The target is the SH3 domain of rat amphiphysin.

Target sequence: GFLYKVETLHDFEAANSDELTLQRGDVVLVVPSDSEADQDAGWLVGVKESDWLQYRDLATYKGLFPENFTRHLE

Starting nanobody, numbered sequentially along the chain: QVQLVESGGALVQPGGSLRLSCAASGFTLSDYYVRWYRQAPGKEREWVAAIRSPGGTPTYEDSVKGRFTISRDDARNTVYLQMNSLKPEDTAVYYCAAQLVPSGTIVTEEEALQHWGQGTQVTVSS

Predicted complex (target, then binder):
């Protein structure tokens, strides 16, 4: 499952396929990281809530995004 | 006062190598996610490589993997793009961009903006 949710405060454009493109207001489900790239300081791994609602999948559409572009949701 | 300056672009033959530099002034680049982009005449700008904050894993667009290497030298406040085995298809203006990714809870709209350099021309031709 996922650890917690965050809300995106600023647009973020993904550079490569392991990153998420986010628009302000997107909700992202934060998931546990399991790779060396996922351990970069200031980055989280997650799935956009819209993708999870459509596909019910926390693995295929996961990607990296900057923590400081978000705020924690309950 | 915040500025990024690219340098090292040149005319080279196919198979040659170049090292591009992206030097920052007015801010500390080690806190920044740095990306290289390129734009060939008549094409959209495309991402080439990225390096996240200090100790971050470099990432590359598929067509440059194994040929290009991004690295950072925080002591010189500079990021490099080492380009080997250059092809005519690599001909473009190369730009670096930096975006603040500090640990912390809030980034203002101004802090979230990407800073761009002016570009450096790379031409691969016989």
């Amino acid at each position: 499952g996922f650890l917690y949710k965050v809300e995106t405060l600023h647009d973020f454009e993904a550079a490569n396929s392991d990153e998420l493109t986010l628009q302000r207001g997107d909700v992202v489900l934060v998931v546990p990281s399991d790779s060396e790239a996922d351990q970069d300081a200031g980055w989280l791994v997650g799935v956009k809530e819209s993708d999870w609602l459509q596909y019910r999948d926390l693995a295929t559409y996961k990607g990296l995004f900057p923590e400081n572009f978000t705020r924690h949701l309950e | 006062q915040v500025q990024l300056v690219e340098s090292g672009g040149a005319l080279v033959q196919p198979g040659g190598s170049l090292r591009l530099s992206c030097a920052a002034s007015g801010f500390t680049l080690s806190d920044y996610y740095v990306r290289w982009y390129r734009q060939a005449p008549g094409k959209e700008r495309e991402w080439v490589a990225a390096i996240r904050s200090p100790g971050g894993t470099p990432t590359y667009e598929d067509s440059v993997k194994g040929r290009f290497t991004i690295s950072r030298d925080d002591a010189r406040n500079t990021v490099y793009l080492q380009m080997n085995s250059l092809k005519p298809e690599d001909t473009a203006v190369y730009y670096c961009a930096a975006q603040l990714v500090p640990s912390g809870t809030i980034v203002t709209e101004e802090e979230a903006l990407q800073h761009w350099g002016q570009g450096t021309q790379v031409t691969v031709s016989s």

All structures and binding changes come from a computational model's assessment of each variant, and none is measured.

## Trial 1

Next to the starting design, the D31N/Q99R variant is predicted to bind about equally well. Binder Asp31 has no stable contact, and Gln99 rests against target Phe69. The variant cannot be placed reliably, so contacts do not explain the tie. The starting design remains the current lead.

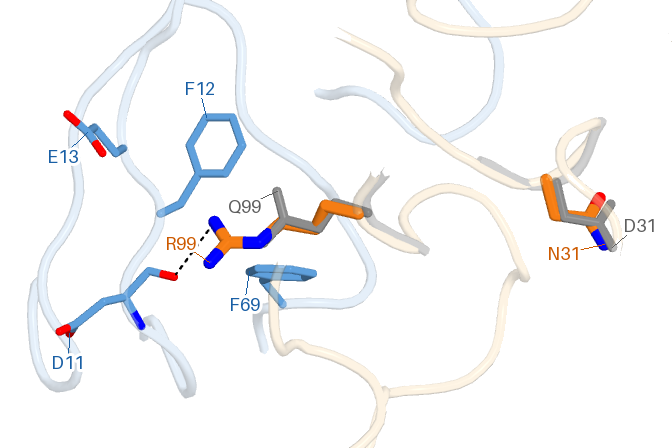
Q99R and D31N with target Asp11, Phe12, Glu13 and Phe69, showing old side chains in gray, new ones in orange and target residues in blue. Each close-up shows one of several predicted models, with close polar atoms joined by dashes; the text follows the consensus of the predictions, so the two can differ.

## Trial 2

The predicted grip of the I106R variant tightens slightly. In the binder's CDR3 loop, Ile106 only grazes target Asn68, whereas arginine lies against target Leu9, probably using the nonpolar stretch of its side chain. The change is kept.

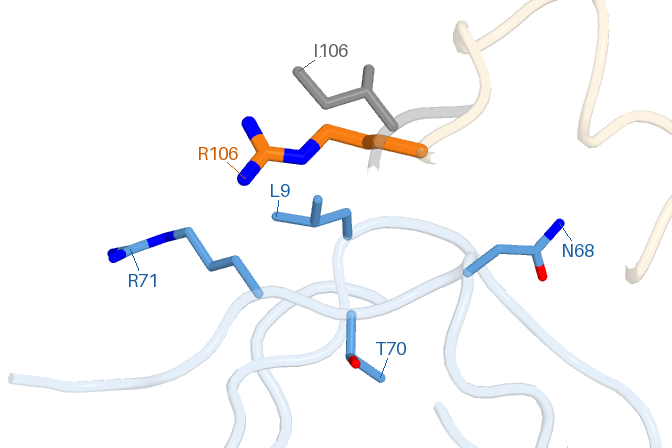
I106R with target Leu9, Asn68, Thr70 and Arg71.

## Trial 3

For V101K/T105Y/E109L, predicted affinity falls below that of the current lead. Beforehand, binder Val101 sits on target Trp43, Pro66 and Phe69, the Thr105 backbone hydrogen-bonds to target Asn68, and Glu109 engages target His10 and Arg24. The new pose is uncertain, but placing charge on a nonpolar patch and removing a salt bridge could both be costly.

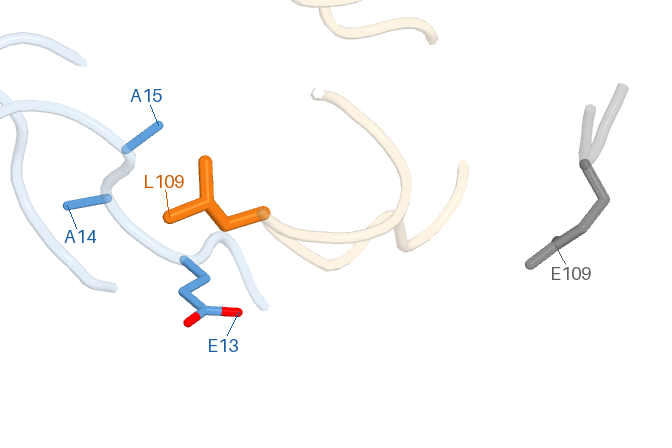
E109L with target Glu13, Ala14 and Ala15, the old binder overlaid on the new pose.

## Trial 4

Following R52H/Q99L/V101Q, modelled binding is reduced. In the current lead, Arg52 in CDR2 forms salt bridges with target Asp18, Glu19 and Asp40, while binder Gln99 and Val101 both touch target Phe69. The variant has no dependable pose, and no single change can be blamed.

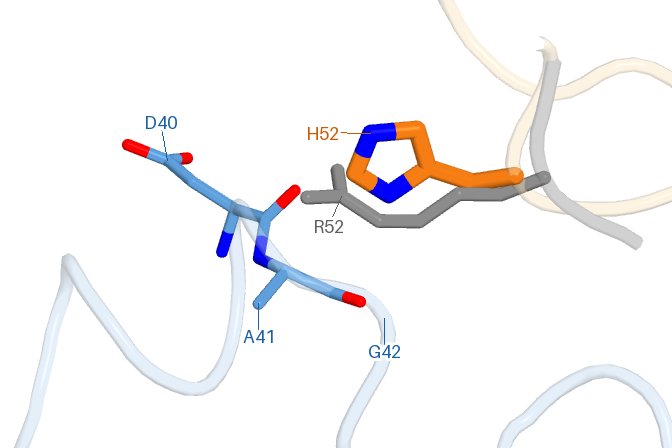
R52H with target Asp40, Ala41 and Gly42, the old binder overlaid on the new pose.

## Trial 5

The P102G/R106E variant is predicted to bind better than the current lead and replaces it. Binder position 102 keeps its backbone hydrogen bond to target Asn68, and position 106 stays against target Leu9 despite the charge reversal. Binder Val107 gains a backbone-to-backbone bond with target Asn68. Glycine may let the loop settle, though its effect is not isolated.

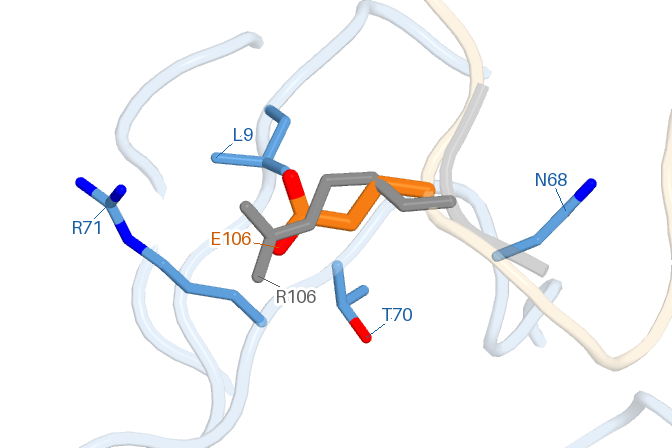
R106E with target Leu9, Asn68, Thr70 and Arg71.

## Trial 6

The modelled grip of the V101H variant loosens. Histidine touches and hydrogen-bonds to target Trp43 but gives up valine's contacts with target Pro66 and Phe69. This lone change suggests that nonpolar coverage matters more here than an added hydrogen bond.

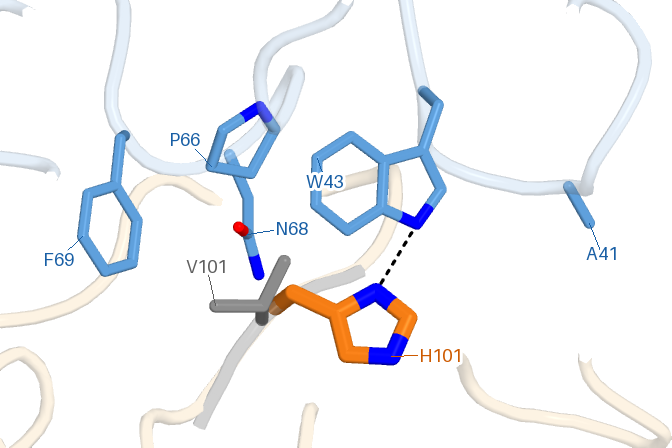
V101H with target Trp43, Pro66 and Phe69.

## Trial 7

With L100P/E106R, predicted affinity is roughly retained. Binder Pro100 makes a backbone hydrogen bond to target Asn68, and Arg106 still meets target Leu9. Losses elsewhere, including the salt bridge from binder Glu109 to target Arg24, may offset the gain. Neither change is kept.

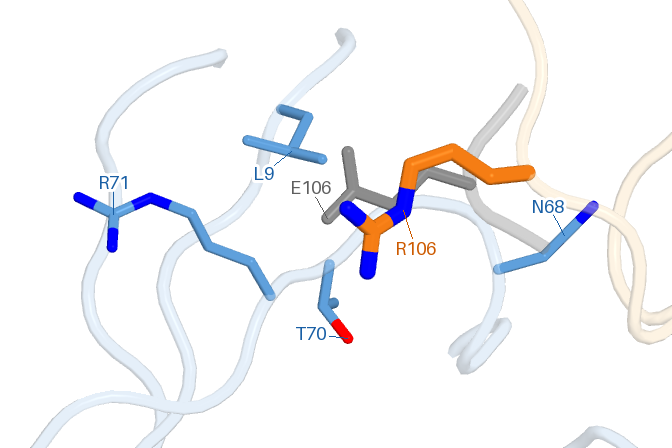
E106R with target Leu9, Asn68, Thr70 and Arg71.

## Trial 8

Following G102S, computed binding is essentially unaltered. Serine hydrogen-bonds to target Asn68, as the glycine backbone does, while binder Val101 gains target Gly42 and loses Phe69. A small polar residue appears tolerated, but the current lead keeps glycine.

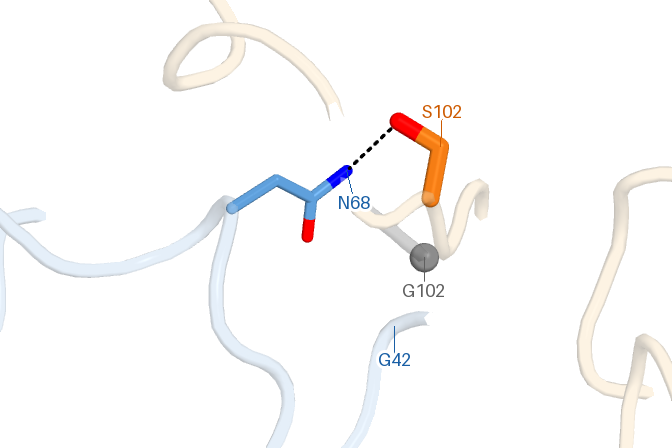
G102S with target Gly42 and Asn68.

## Trial 9

Next to the current lead, the R52I/Q99L variant is expected to bind better, and both changes carry forward. Binder Ile52 gives up arginine's salt bridges but stays on target Trp43, and binder Arg35 now pairs with target Glu19. Leu99 reaches target Phe12 as well as Phe69. Nonpolar side chains plausibly suit these aromatic rings, although the two contributions cannot be separated.

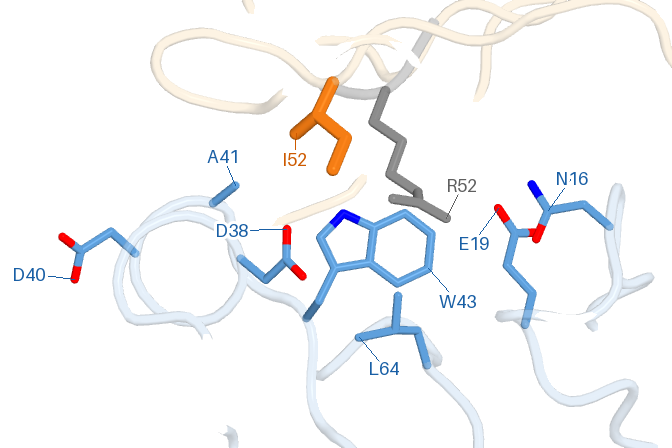
R52I with target Glu19, Asp40, Ala41 and Trp43.

## Trial 10

The predicted grip of the G102M/S103T variant loosens sharply. The backbone hydrogen bonds from binder Gly102 to target Asn68 disappear, and both new residues only skim the surface around target Ala41 and Gly42. The added bulk may fit this part of the loop poorly.

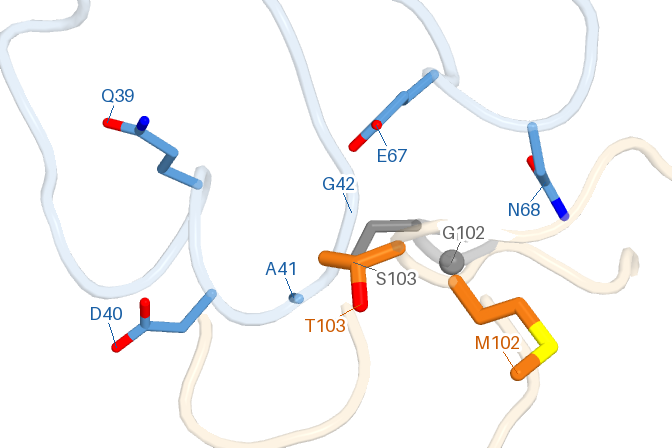
G102M and S103T with target Ala41, Gly42, Glu67 and Asn68.

## Trial 11

For R35F/L99V, predicted affinity is greatly diminished. Binder Arg35, in CDR1, bonds to the target's Glu13 backbone and Glu19 side chain, which phenylalanine cannot do. Valine may also be too short to span target Phe12 and Phe69. Both explanations are tentative because the variant finds no reliable pose.

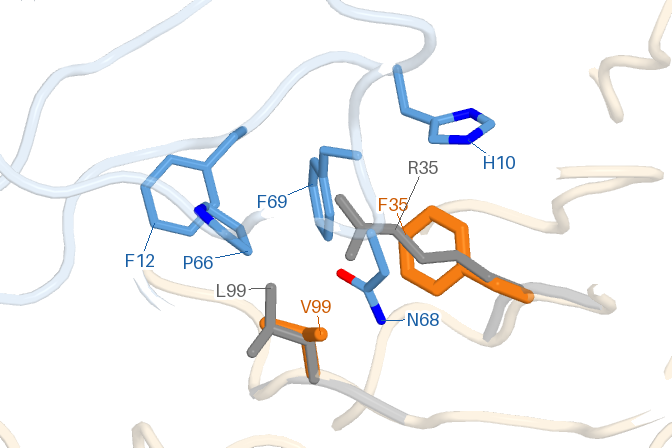
R35F and L99V with target His10, Phe12 and Phe69, the old binder overlaid on the new pose.

## Trial 12

Following I52R/G102P, which restores two starting residues, modelled binding is strongly reduced. Binder Arg52 regains its salt bridges, but Pro102, lacking an amide hydrogen, loses the backbone-to-backbone bond with target Asn68. Binder Val101 also leaves target Pro66. The recovered charge pairs seem not to compensate for a less well seated CDR3.

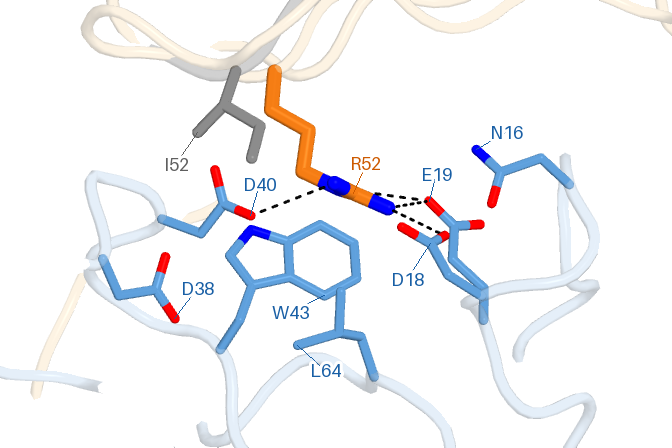
I52R with target Asp18, Glu19, Asp40 and Trp43.

## Trial 13

The G55L/V107Y/T108Q variant is predicted to bind about as well as the current lead and is not adopted. The pose shifts: binder Tyr107 lies on target Leu9 and His10, and Gln108 takes over the backbone hydrogen bond to that histidine. Binder Leu55 finds no lasting partner. Contacts appear to be exchanged without net benefit.

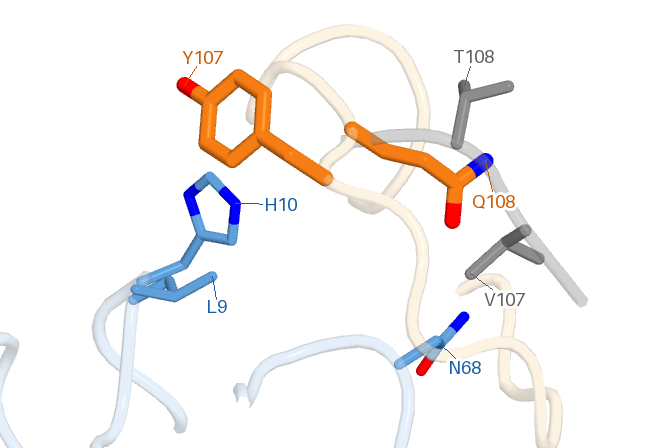
V107Y and T108Q with target Leu9, His10 and Asn68, the old binder overlaid on the new pose.

## Trial 14

The computed grip of the R35A/E106Y variant loosens greatly. Binder Tyr106 adds contacts with target Thr70 and Arg71, but Ala35 loses arginine's hold on target Glu13, Ala15 and Glu19. Together with trial 11, this points to Arg35 as an anchor, although neither trial changes it alone.

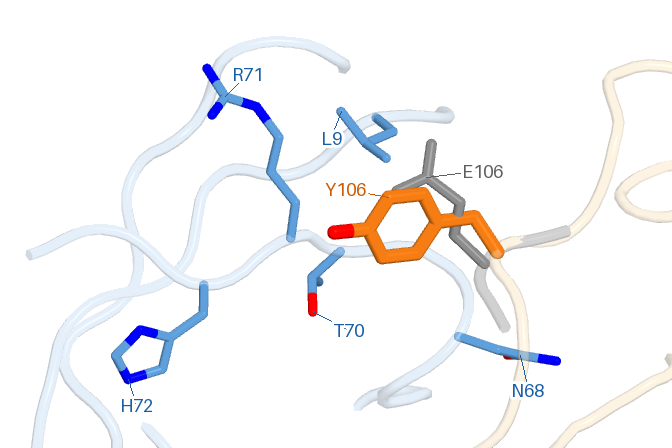
E106Y with target Leu9, Thr70 and Arg71.

## Trial 15

With G102S/L113K, predicted affinity is diminished. Binder Ser102 loses glycine's backbone bonds to target Asn68, while position 113 has no consistent contact before or after. Binder Ile52 also leaves target Trp43. Since G102S alone is neutral in trial 8, on an earlier lead, the cause is unclear.

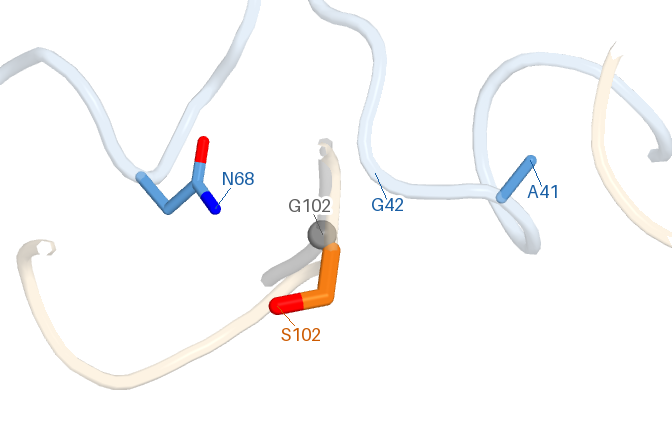
G102S with target Ala41, Gly42 and Asn68.

## Trial 16

Following Y33W/I52K, predicted binding is much reduced. Binder Trp33 touches more of the target but lacks tyrosine's hydrogen bond to target Glu19. Binder Lys52 pairs with that glutamate, and Arg35 no longer does. Disturbing this polar network may outweigh the extra packing.

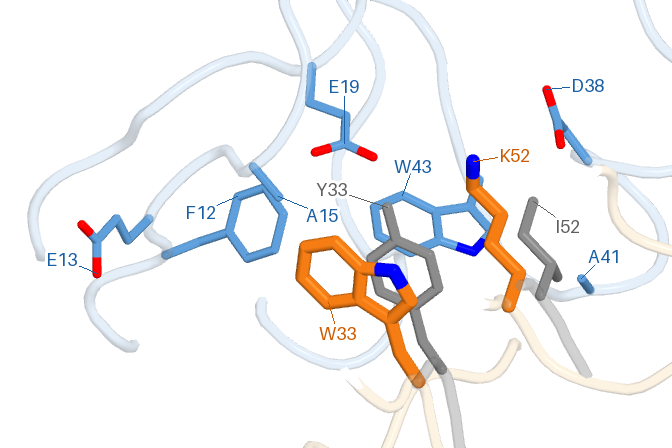
Y33W and I52K with target Phe12, Ala15, Glu19 and Trp43.

## Trial 17

Next to the current lead, the P54S/G102S/T108S variant is predicted to bind better, and all three changes are kept. Binder Pro54 has no stable contact, whereas serine hydrogen-bonds to the target's Ala37 backbone and nestles against Asp40 and Ala41. Binder Ile52 also gains target Ala37 and Ala41. Ser102 and Ser108 make only glancing contact with the target, so a closer CDR2 fit is the likeliest explanation, though it is not tested alone.

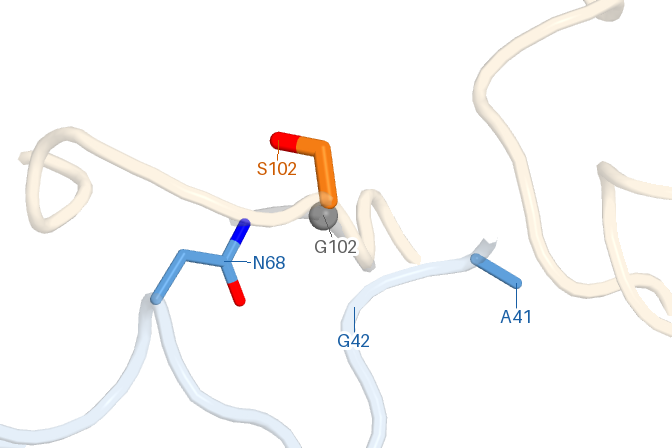
G102S with target Ala41, Gly42 and Asn68.

## Trial 18

The modelled grip of the L100P/S102P/E106R variant loosens sharply. In the current lead, the Leu100 backbone bonds to target Asn68, Ser102 brushes the same residue, and Glu106 meets target Leu9. The new pose is unresolved. Because L100P/E106R is neutral in trial 7, a second nearby proline may overconstrain the loop, although the surrounding sequence also differs.

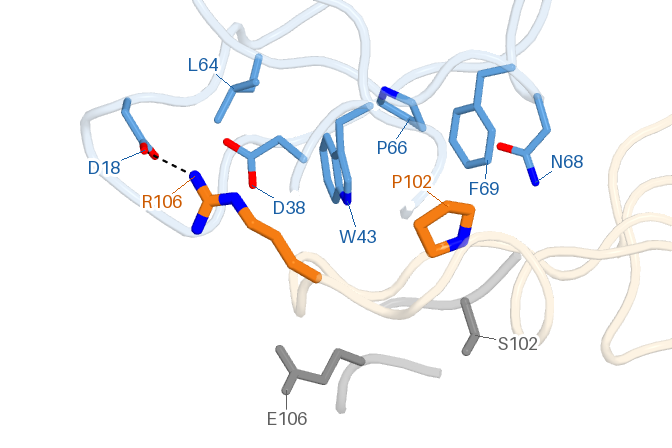
E106R and S102P with target Trp43, Pro66, Asn68 and Phe69, the old binder overlaid on the new pose.

## Final design

The best design comes from trial 17 and carries R52I, P54S, Q99L, P102S, I106E and T108S. It is predicted to bind far better than the start, with moderate confidence in the modelled interface.

Final sequence: QVQLVESGGALVQPGGSLRLSCAASGFTLSDYYVRWYRQAPGKEREWVAAIISSGGTPTYEDSVKGRFTISRDDARNTVYLQMNSLKPEDTAVYYCAALLVSSGTEVSEEEALQHWGQGTQVTVSS

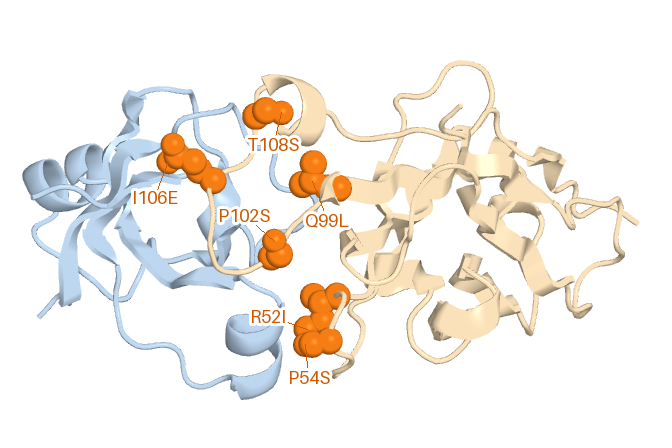
The final complex, with the target pale blue, the binder pale orange and side chains that differ from the start as orange spheres.

## What the target favors

The predictions favor aliphatic binder side chains on the target's aromatic surface: Ile52 on Trp43, Leu99 on Phe12 and Phe69, and Val101 on Trp43 and Pro66. Around this core, they favor binder Tyr33 and Arg35 bonding to target Glu19, a small hydrogen-bonding residue at binder position 54 near target Ala37, and an acidic residue at binder position 109 facing target His10 and Arg24. The binder backbone at Leu100 and Val107 holds target Asn68, while binder position 106 can contact target Leu9 with either charge.

The predictions disfavor polar or charged replacements for binder Val101, loss of Arg35 or Tyr33, a positive charge at position 52, and methionine or proline at position 102, where glycine or serine fits. Most of these preferences are inferred from combined changes, and only the penalty for histidine at position 101 is seen in isolation.